Scientist: The target is an SGNH hydrolase-type esterase domain-containing protein from Mesangiospermae: MVGPGRPQIVLFGSSIVQYSFSDGGWGATLANIYSRTADVILRGYAGWNSRSALRVLNQVFPKDAVIQPSLVIVYFGGNDSVPPHPSGQGPHVPLSEFTENMRKIGEHLLSLSDKTRVIFLTPPPMNERQIQLVFGDAMKGRSNELCRPYAEALLSLCREINVKGIDLWSAIQQQDDWLNTCFTDGIHFTAKASEIVVKEILKVLREADWKPSLHRKSLPVEFPFDSGLPNSPRHSDLELSRNKKLEPRL

The starting nanobody, numbered sequentially along its chain: QVQLQESGGGLVQAGGSLRLSCAASGSLSNVLMMGWYRQAPGKEREFVAGIFFGGMISYADSVKGRFTISRDNAKNTVYLQMNSLKPEDTAVYYCAVRKFRVTKTSSGPTGGIDYWGQGTQVTVSS

Folding the sequences together gives this model.
């Protein structure tokens, strides 16, 4: 961890998270928005489902880390919703197992520290025709009909365990001509869809009433803008809020 | 800024085997698919096999069970093992890479390919 310490915002999920640091992607946009106030950390793993995520959860988010994240934004579910392949290959996770996996993920993340906050993104809708044209059989069987219950179950889970849920399923479909404007390949986001994701995240951060706030305007910069000038008066004022667990020795 | 170098093509009798290689270099971030297309004389370029994001593999119906795609991550190299070759497999075989960009909207099987190799000829004699 470099210093001085800033709040960590971790993006954890599958390919939509992994590719969010593309030029104009939603993760890169968040990093730019928080460029003097938080560290935005990318933990996206293309093709993963909730089962894969749960398997490595303790390695990605160890409970004994010296510094714990202030916010984790989680996306899984689109891959889980793909129907089972007869061979047993593919990313399918049954809906009830997906829900329990996400419960365990949410509970683990909330347990990392008293100040760790969690946002779940629902699976977004997709353009099924575009998926068939671009990916053929590799992504066969993905459908909005099969994915919708996963988005709904996740929102219900968020209310039950008191995690903020962002309903990307609905938010994207409210955009004019979303089928043709929100997807690059039927799955992954355009700049337009990425703007929607950023807007929804910033809305939660503005409205969450968390103490301390993670709203961008509430966080101090780690060095004042004039710290690079010869006569900068303030070094000691840069102590930032840290989300830190007591570290065991050795 | 991706360079693709195919090798392994040639002349073979029906029923024979060939192994194609595609070495990739340059900027390999954000790759959605790396794989193989082919084009027979007078025909459109068609998908043969690909390794997609997350490691998912797809084959064209005409080659399933005869061709196997694999990848050596250390060498950024993709292989196509072609067994039980038929005269209908005669074509120029092209390595292809598709990348993710937020500004790119893909349609159709070849319209979203960002980089192509120069191609290697495979000829299967009767």
């Amino acid at each position: 961890m470099v210093g001085p310490g800033r709040p960590q915002i971790v993006l954890f999920g599958s390919s939509i998270v992994q590719y969010s640091f593309s030029d104009g992607g939603w993760g890169a946009t968040l990093a730019n928005i928080y460029s003097r106030t938080a560290d935005v950390i990318l933990r996206g793993y293309a093709g993963w489902n909730s089962r894969s995520a749960l398997r490595v959860l303790n390695q990605v988010f160890p409970k004994d880390a010296v510094i714990q994240p202030s916010l984790v934004i989680v996306y899984f579910g689109g891959n889980d919703s793909v129907p089972p392949h007869p061979s047993g290959q593919g990313p399918h996770v049954p809906l009830s197992e997906f829900t329990e996996n996400m419960r365990k993920i949410g509970e683990h993340l909330l347990s990392l520290s008293d100040k760790t906050r969690v946002i779940f993104l629902t699976p977004p809708p997709m353009n099924e025709r575009q998926i068939q044209l671009v990916f053929g059989d590799a992504m066969k069987g993905r459908s909005n009909e099969l994915c919708r219950p996963y988005a709904e179950a996740l929102l219900s889970l968020c209310r039950e365990i008191n995690v903020k849920g962002i309903d990307l399923w609905s938010a994207i479909q409210q955009q004019d001509d979303w089928l043709n404007t929100c997807f690059t390949d039927g799955i992954h986001f355009t700049a337009k869809a990425s703007e929607i994701v950023v807007k929804e995240i910033l809305k939660v951060l503005r409205e969450a009433d968390w103490k301390p706030s993670l709203h961008r305007k509430s966080l101090p910069v780690e060095f004042p803008f004039d710290s690079g000038l010869p006569n900068s008066p303030r070094h000691s004022d840069l102590e930032l809020s840290r989300n830190k667990k007591l570290e065991p020795r050795l | 800024q991706v360079q693709l170098q195919e090798s392994g093509g040639g002349l073979v009798q029906a029923g024979g085997s060939l192994r194609l290689s595609c070495a990739a270099s340059g900027s390999l971030s954000n790759v959605l698919m790396m794989g193989w297309y082919r084009q027979a004389p007078g025909k459109e370029r068609e998908f043969v096999a690909g390794i997609f994001f997350g490691g998912m593999i797809s084959y064209a119906d005409s080659v399933k069970g005869r061709f196997t795609i694999s990848r050596d991550n250390a060498k950024n190299t993709v292989y196509l093992q072609m067994n039980s070759l038929k005269p209908e497999d005669t074509a120029v075989y092209y390595c292809a890479v598709r990348k993710f960009r937020v500004t790119k909207t893909s349609s159709g099987p070849t319209g979203g390919i960002d980089y192509w190799g120069q191609g290697t000829q495979v000829t299967v004699s009767s």

Colleague: All structures and outcomes here are computed predictions, untested by experiment.

Scientist: What do Arg98→Met and Val102→His do in the binder's CDR3? Arg98 touches target Val134, while Val102 rests against target Gly24, Thr190 and Ala191, making a backbone hydrogen bond with Ala191.

Colleague: Predicted binding is reduced, so the start remains the incumbent, our best design so far. Met98 adds target Phe135, but His102 shifts toward target Ser22, Asp23 and Phe189. Losing the Ala191 bond may matter, though the changes aren't separated.

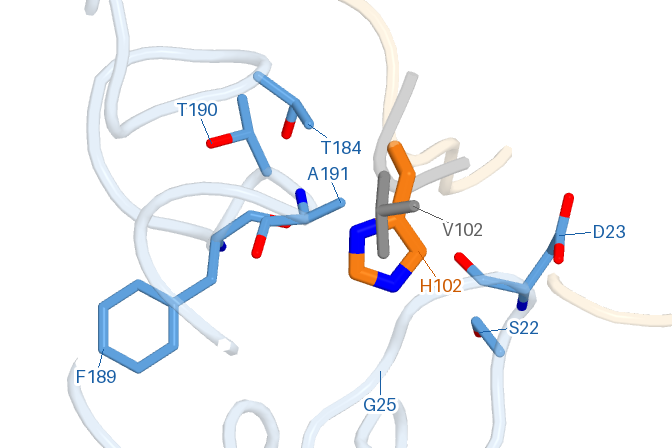
Val102→His near target Ser22, Asp23 and Ala191, with the old side chain gray, the new orange and target residues blue. Dashes in these pictures mark polar contacts in a single prediction; the text follows the consensus of the predictions, so the two can differ.

Scientist: And Phe100→Tyr? This CDR3 ring sits among target Tyr19, Ser22, Thr184, His188 and Phe189.

Colleague: The modelled interface improves, and Tyr100 is kept. It retains those neighbours and hydrogen-bonds to the backbone of Phe189, so its hydroxyl probably adds a polar anchor without sacrificing packing.

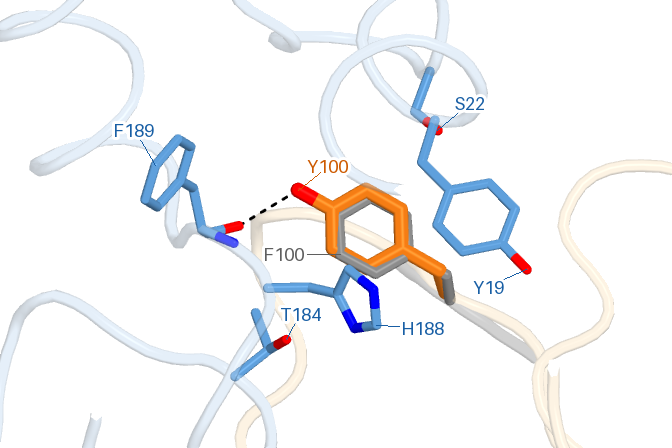
Phe100→Tyr with target Tyr19, His188 and Phe189.

Scientist: What about Tyr100→Leu, at that same site?

Colleague: Predicted binding is sharply reduced. The mutant has no reliable placement, so its contacts can't be read. Leucine may be a poor substitute for a broad, flat ring here.

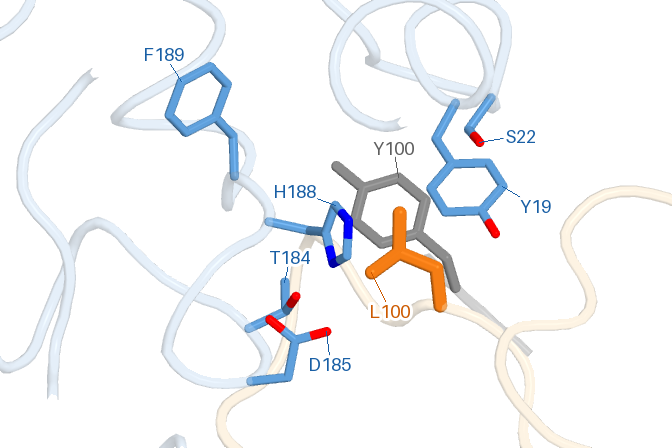
Tyr100→Leu laid onto the earlier pose, with target Tyr19, His188 and Phe189.

Scientist: Take Ile57→Tyr with Ser106→Tyr. In CDR2, Ile57 grazes target Ala138. In CDR3, Ser106 makes backbone hydrogen bonds to target Gln130 and Thr184.

Colleague: Predicted binding is essentially unchanged, and the incumbent stays. Tyr57 remains peripheral. Tyr106 lies against target Val134 and Asp185 and keeps the Thr184 bond but loses the one to Gln130, so gains and losses may cancel.

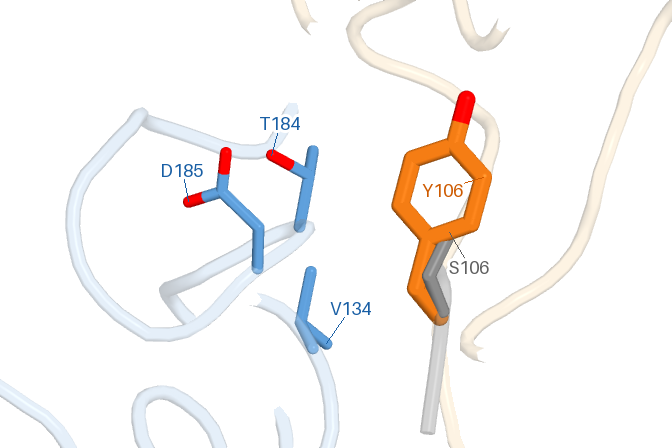
Ser106→Tyr with target Val134, Thr184 and Asp185.

Scientist: Next is Arg101→Ser in CDR3, where the arginine only brushes target Thr184.

Colleague: It is expected to make little difference and isn't adopted. Serine is just as marginal, suggesting this side chain contributes little.

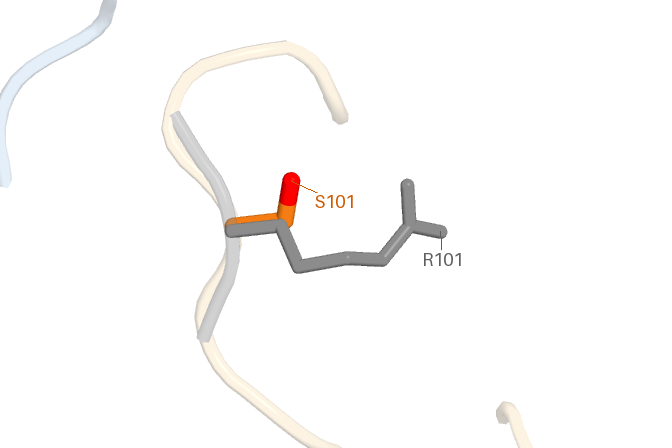
Arg101→Ser, with no target residue close enough to draw.

Scientist: How about Phe53→Trp with Ile57→Glu in CDR2? Phe53 nestles among target Ser15, Phe135, Met139, Ile187 and His188, while Ile57 skims Ala138.

Colleague: The modelled interface deteriorates severely. The binder shifts, both new residues make only glancing contact, and the salt bridge from binder Lys64 to target Asp137 disappears. Either tryptophan's bulk or the added charge could be responsible.

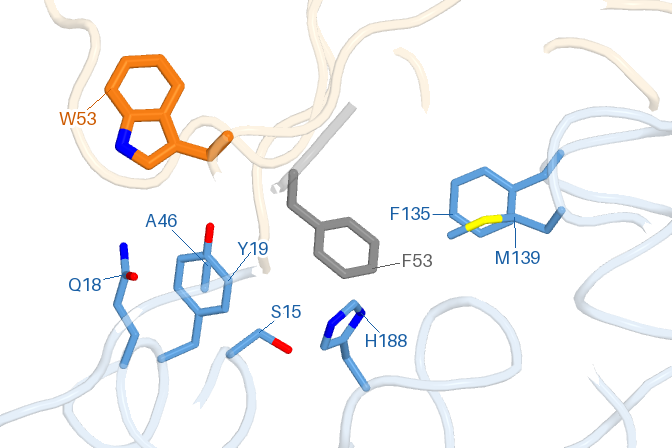
Phe53→Trp with target Gln18, Tyr19 and Ala46.

Scientist: What happens with Ser106→Ile, where the serine's backbone bonds to target Gln130 and Thr184?

Colleague: Predicted binding is improved, making this mutant the incumbent. Ile106 preserves both bonds and leans on target Val134. Covering that nonpolar side chain without disturbing the backbone is the likely benefit.

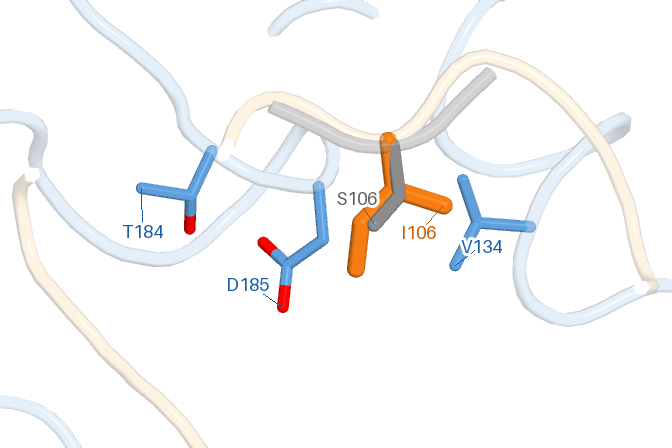
Ser106→Ile with target Val134, Thr184 and Asp185.

Scientist: Consider Phe53→Asp with Tyr100→His. Phe53 meets the patch around target Phe135 and Met139, and Tyr100 the one around Tyr19 and Phe189.

Colleague: The pair is expected to hurt badly and is dropped. Asp53 hydrogen-bonds to target Gln18 and Tyr19 instead, while His100 loses the Phe189 packing and hydrogen bond. Polar groups probably replace these nonpolar contacts poorly, but neither change can be blamed alone.

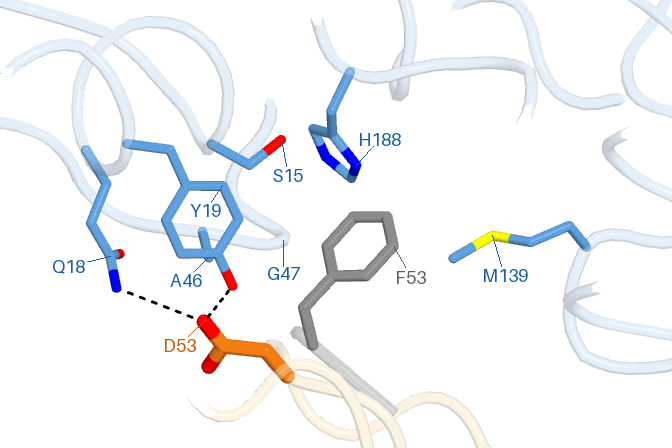
Phe53→Asp with target Gln18, Tyr19 and Met139.

Scientist: And Phe53→Trp, in that Phe135 patch, with Pro109→Phe? Pro109, in CDR3, just reaches target Leu133.

Colleague: Predicted binding is greatly reduced. Yet Trp53 keeps most of the old contacts, Phe109 stays at the fringe, and elsewhere binder Met56 merely loses target Ala138. The contacts don't explain so large a drop. Crowding by tryptophan or loss of proline's rigidity might.

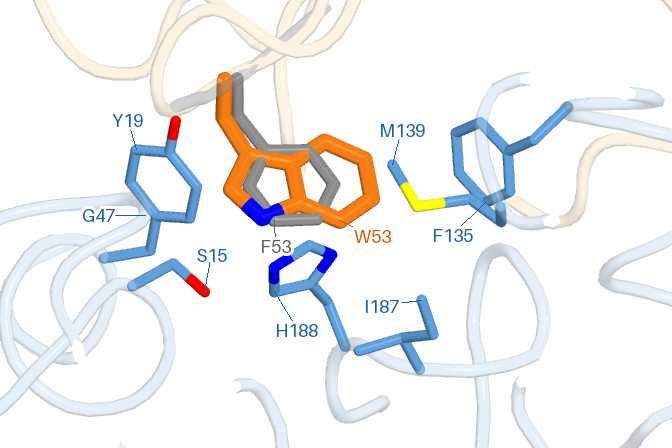
Phe53→Trp with target Phe135, Met139, Ile187 and His188.

Scientist: What of Ile106→Gln? The isoleucine has its backbone bonds and touches target Val134.

Colleague: The modelled interface deteriorates, so Ile106 stays. Glutamine keeps the bonds but gives up Val134, supporting the idea that this nonpolar contact matters.

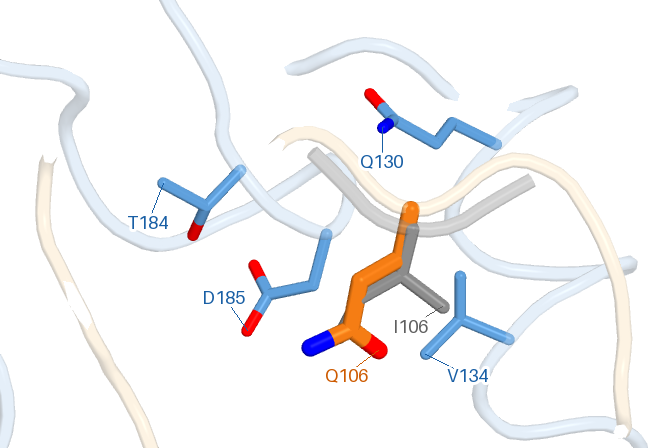
Ile106→Gln with target Gln130, Val134 and Thr184.

Scientist: Suppose Phe53→Tyr comes alone, where the ring touches target Ser15, Ala46, Phe135, Met139, Ile187 and His188.

Colleague: Predicted binding is about the same, and Phe53 remains. Tyrosine trades Ile187 for target Tyr19 and Gly47. It gains no hydrogen bond, which may be why the hydroxyl offers no advantage here.

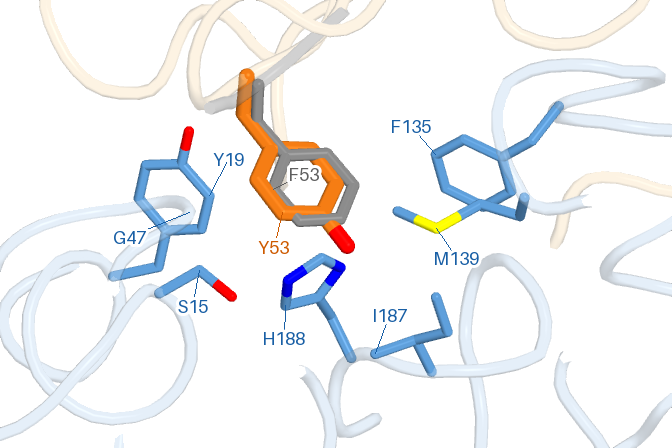
Phe53→Tyr with target Tyr19, Gly47, Phe135 and Met139.

Scientist: Then there's Thr105→Arg in CDR3. The threonine lightly contacts target Gln130, Phe183, Thr184 and Thr190.

Colleague: It is expected neither to help nor to hurt, and isn't kept. Arg105 lies against Thr190 and hydrogen-bonds to the target's Thr181 backbone. Ordering such a flexible side chain may offset those gains.

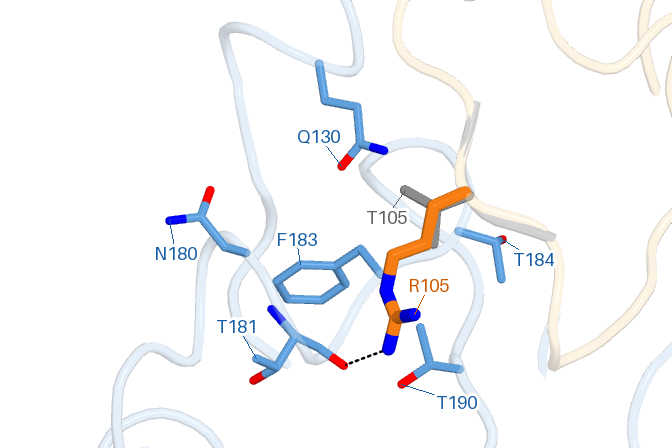
Thr105→Arg with target Thr181, Thr184 and Thr190.

Scientist: How do Leu32→Tyr and Arg98→Ile fare? Leu32, in CDR1, rests on target Tyr19, and Arg98 now only grazes Val134.

Colleague: The modelled interface deteriorates markedly. Tyr32 adds target Phe135 and a hydrogen bond to Asp185, but Ile98 has no stable contact. Binder Val31 also loses its backbone bond to Tyr19, and Phe53 loses target Ile187. The larger ring may displace its neighbours, though Ile98 could equally be responsible.

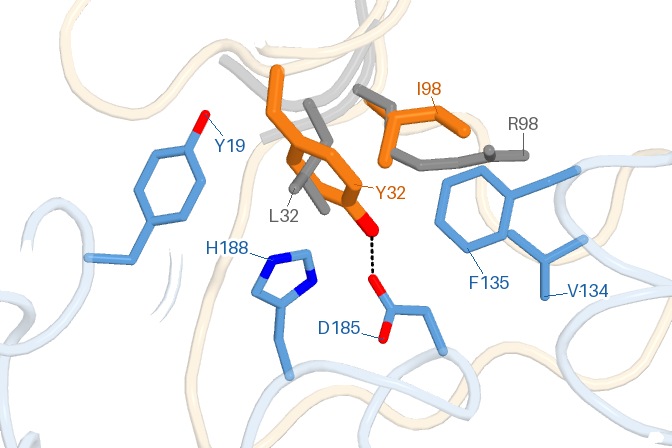
Leu32→Tyr and Arg98→Ile with target Tyr19, Val134, Phe135 and Asp185.

Scientist: What about Phe53→Ile, in the patch spanning target Ser15, Phe135, Met139 and His188?

Colleague: Predicted binding is roughly unchanged, so the incumbent stands. Ile53 touches only target Tyr19 and Met139, and the contacts don't explain why losing so much costs so little. Apparently a ring is not essential here.

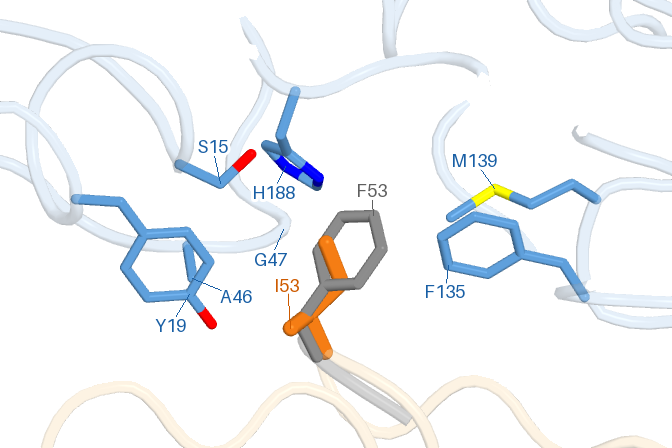
Phe53→Ile with target Tyr19, Phe135 and Met139.

Scientist: And its CDR2 neighbour, Phe52→Pro? Phe52 covers target Phe135 and Ala138.

Colleague: That is expected to hurt considerably. Pro52 touches target Met139 instead, and binder Phe53 loses Ser15, Phe135 and Met139. Proline probably both removes useful packing and distorts the loop.

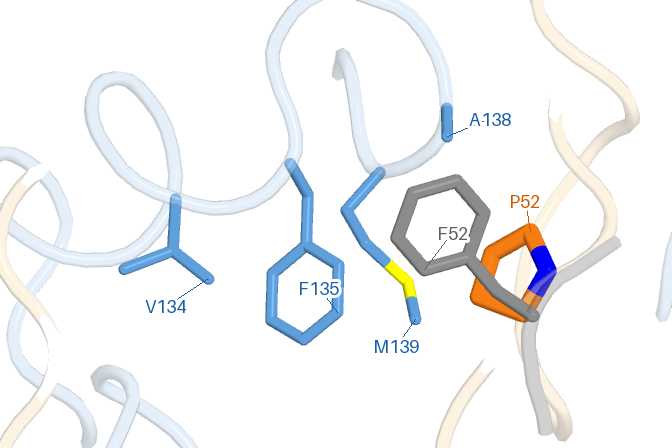
Phe52→Pro with target Phe135, Ala138 and Met139.

Scientist: Now Met56→Ile with Gly108→Asp. Met56, in CDR2, lies against target Ala138 and Met139, while Gly108, in CDR3, brushes Leu133.

Colleague: The modelled interface improves, and both changes are kept. Each new residue has the same partners as before, so the contacts offer no explanation. Isoleucine may fit more rigidly, or aspartate may restrain the loop, but neither is isolated.

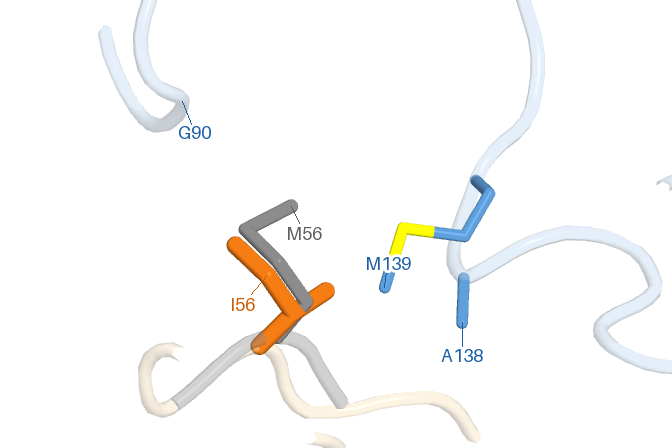
Met56→Ile with target Gly90, Ala138 and Met139.

Scientist: Which design is best overall?

Colleague: That last mutant, carrying Met56→Ile, Phe100→Tyr, Ser106→Ile and Gly108→Asp. Its predicted binding is greatly improved over the start, and its interface is modelled with confidence.

Its sequence is: QVQLQESGGGLVQAGGSLRLSCAASGSLSNVLMMGWYRQAPGKEREFVAGIFFGGIISYADSVKGRFTISRDNAKNTVYLQMNSLKPEDTAVYYCAVRKYRVTKTISDPTGGIDYWGQGTQVTVSS

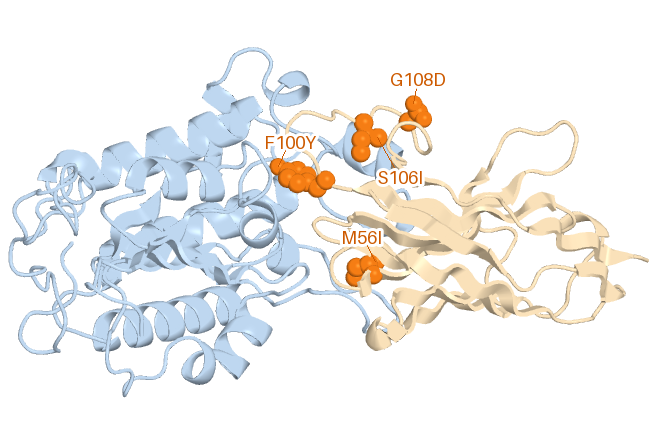
The final complex, with the target pale blue, the binder pale orange and side chains that differ from the start as orange spheres.

Scientist: So what does this target want from a binder?

Colleague: The predictions favor an aromatic ring at binder position 100, preferably tyrosine bonding to the target's Phe189 backbone. At 106 they favor isoleucine against target Val134, with the backbone bonds to Gln130 and Thr184 intact. CDR2 should present nonpolar side chains to target Phe135, Ala138 and Met139: phenylalanine at 52, phenylalanine, tyrosine or isoleucine at 53, and isoleucine at 56, which is supported only together with Asp108. The best model also retains binder Leu32 against target Tyr19, Val102 against Ala191, and Lys64 paired with Asp137.

They argue against proline at 52, leucine at 100 and glutamine at 106. Trp53, Asp53, His100, Tyr32, His102 and replacements for Arg98 are suspect too, but appear only in paired changes. Extra contacts alone don't guarantee better predicted binding, especially when existing ones are lost.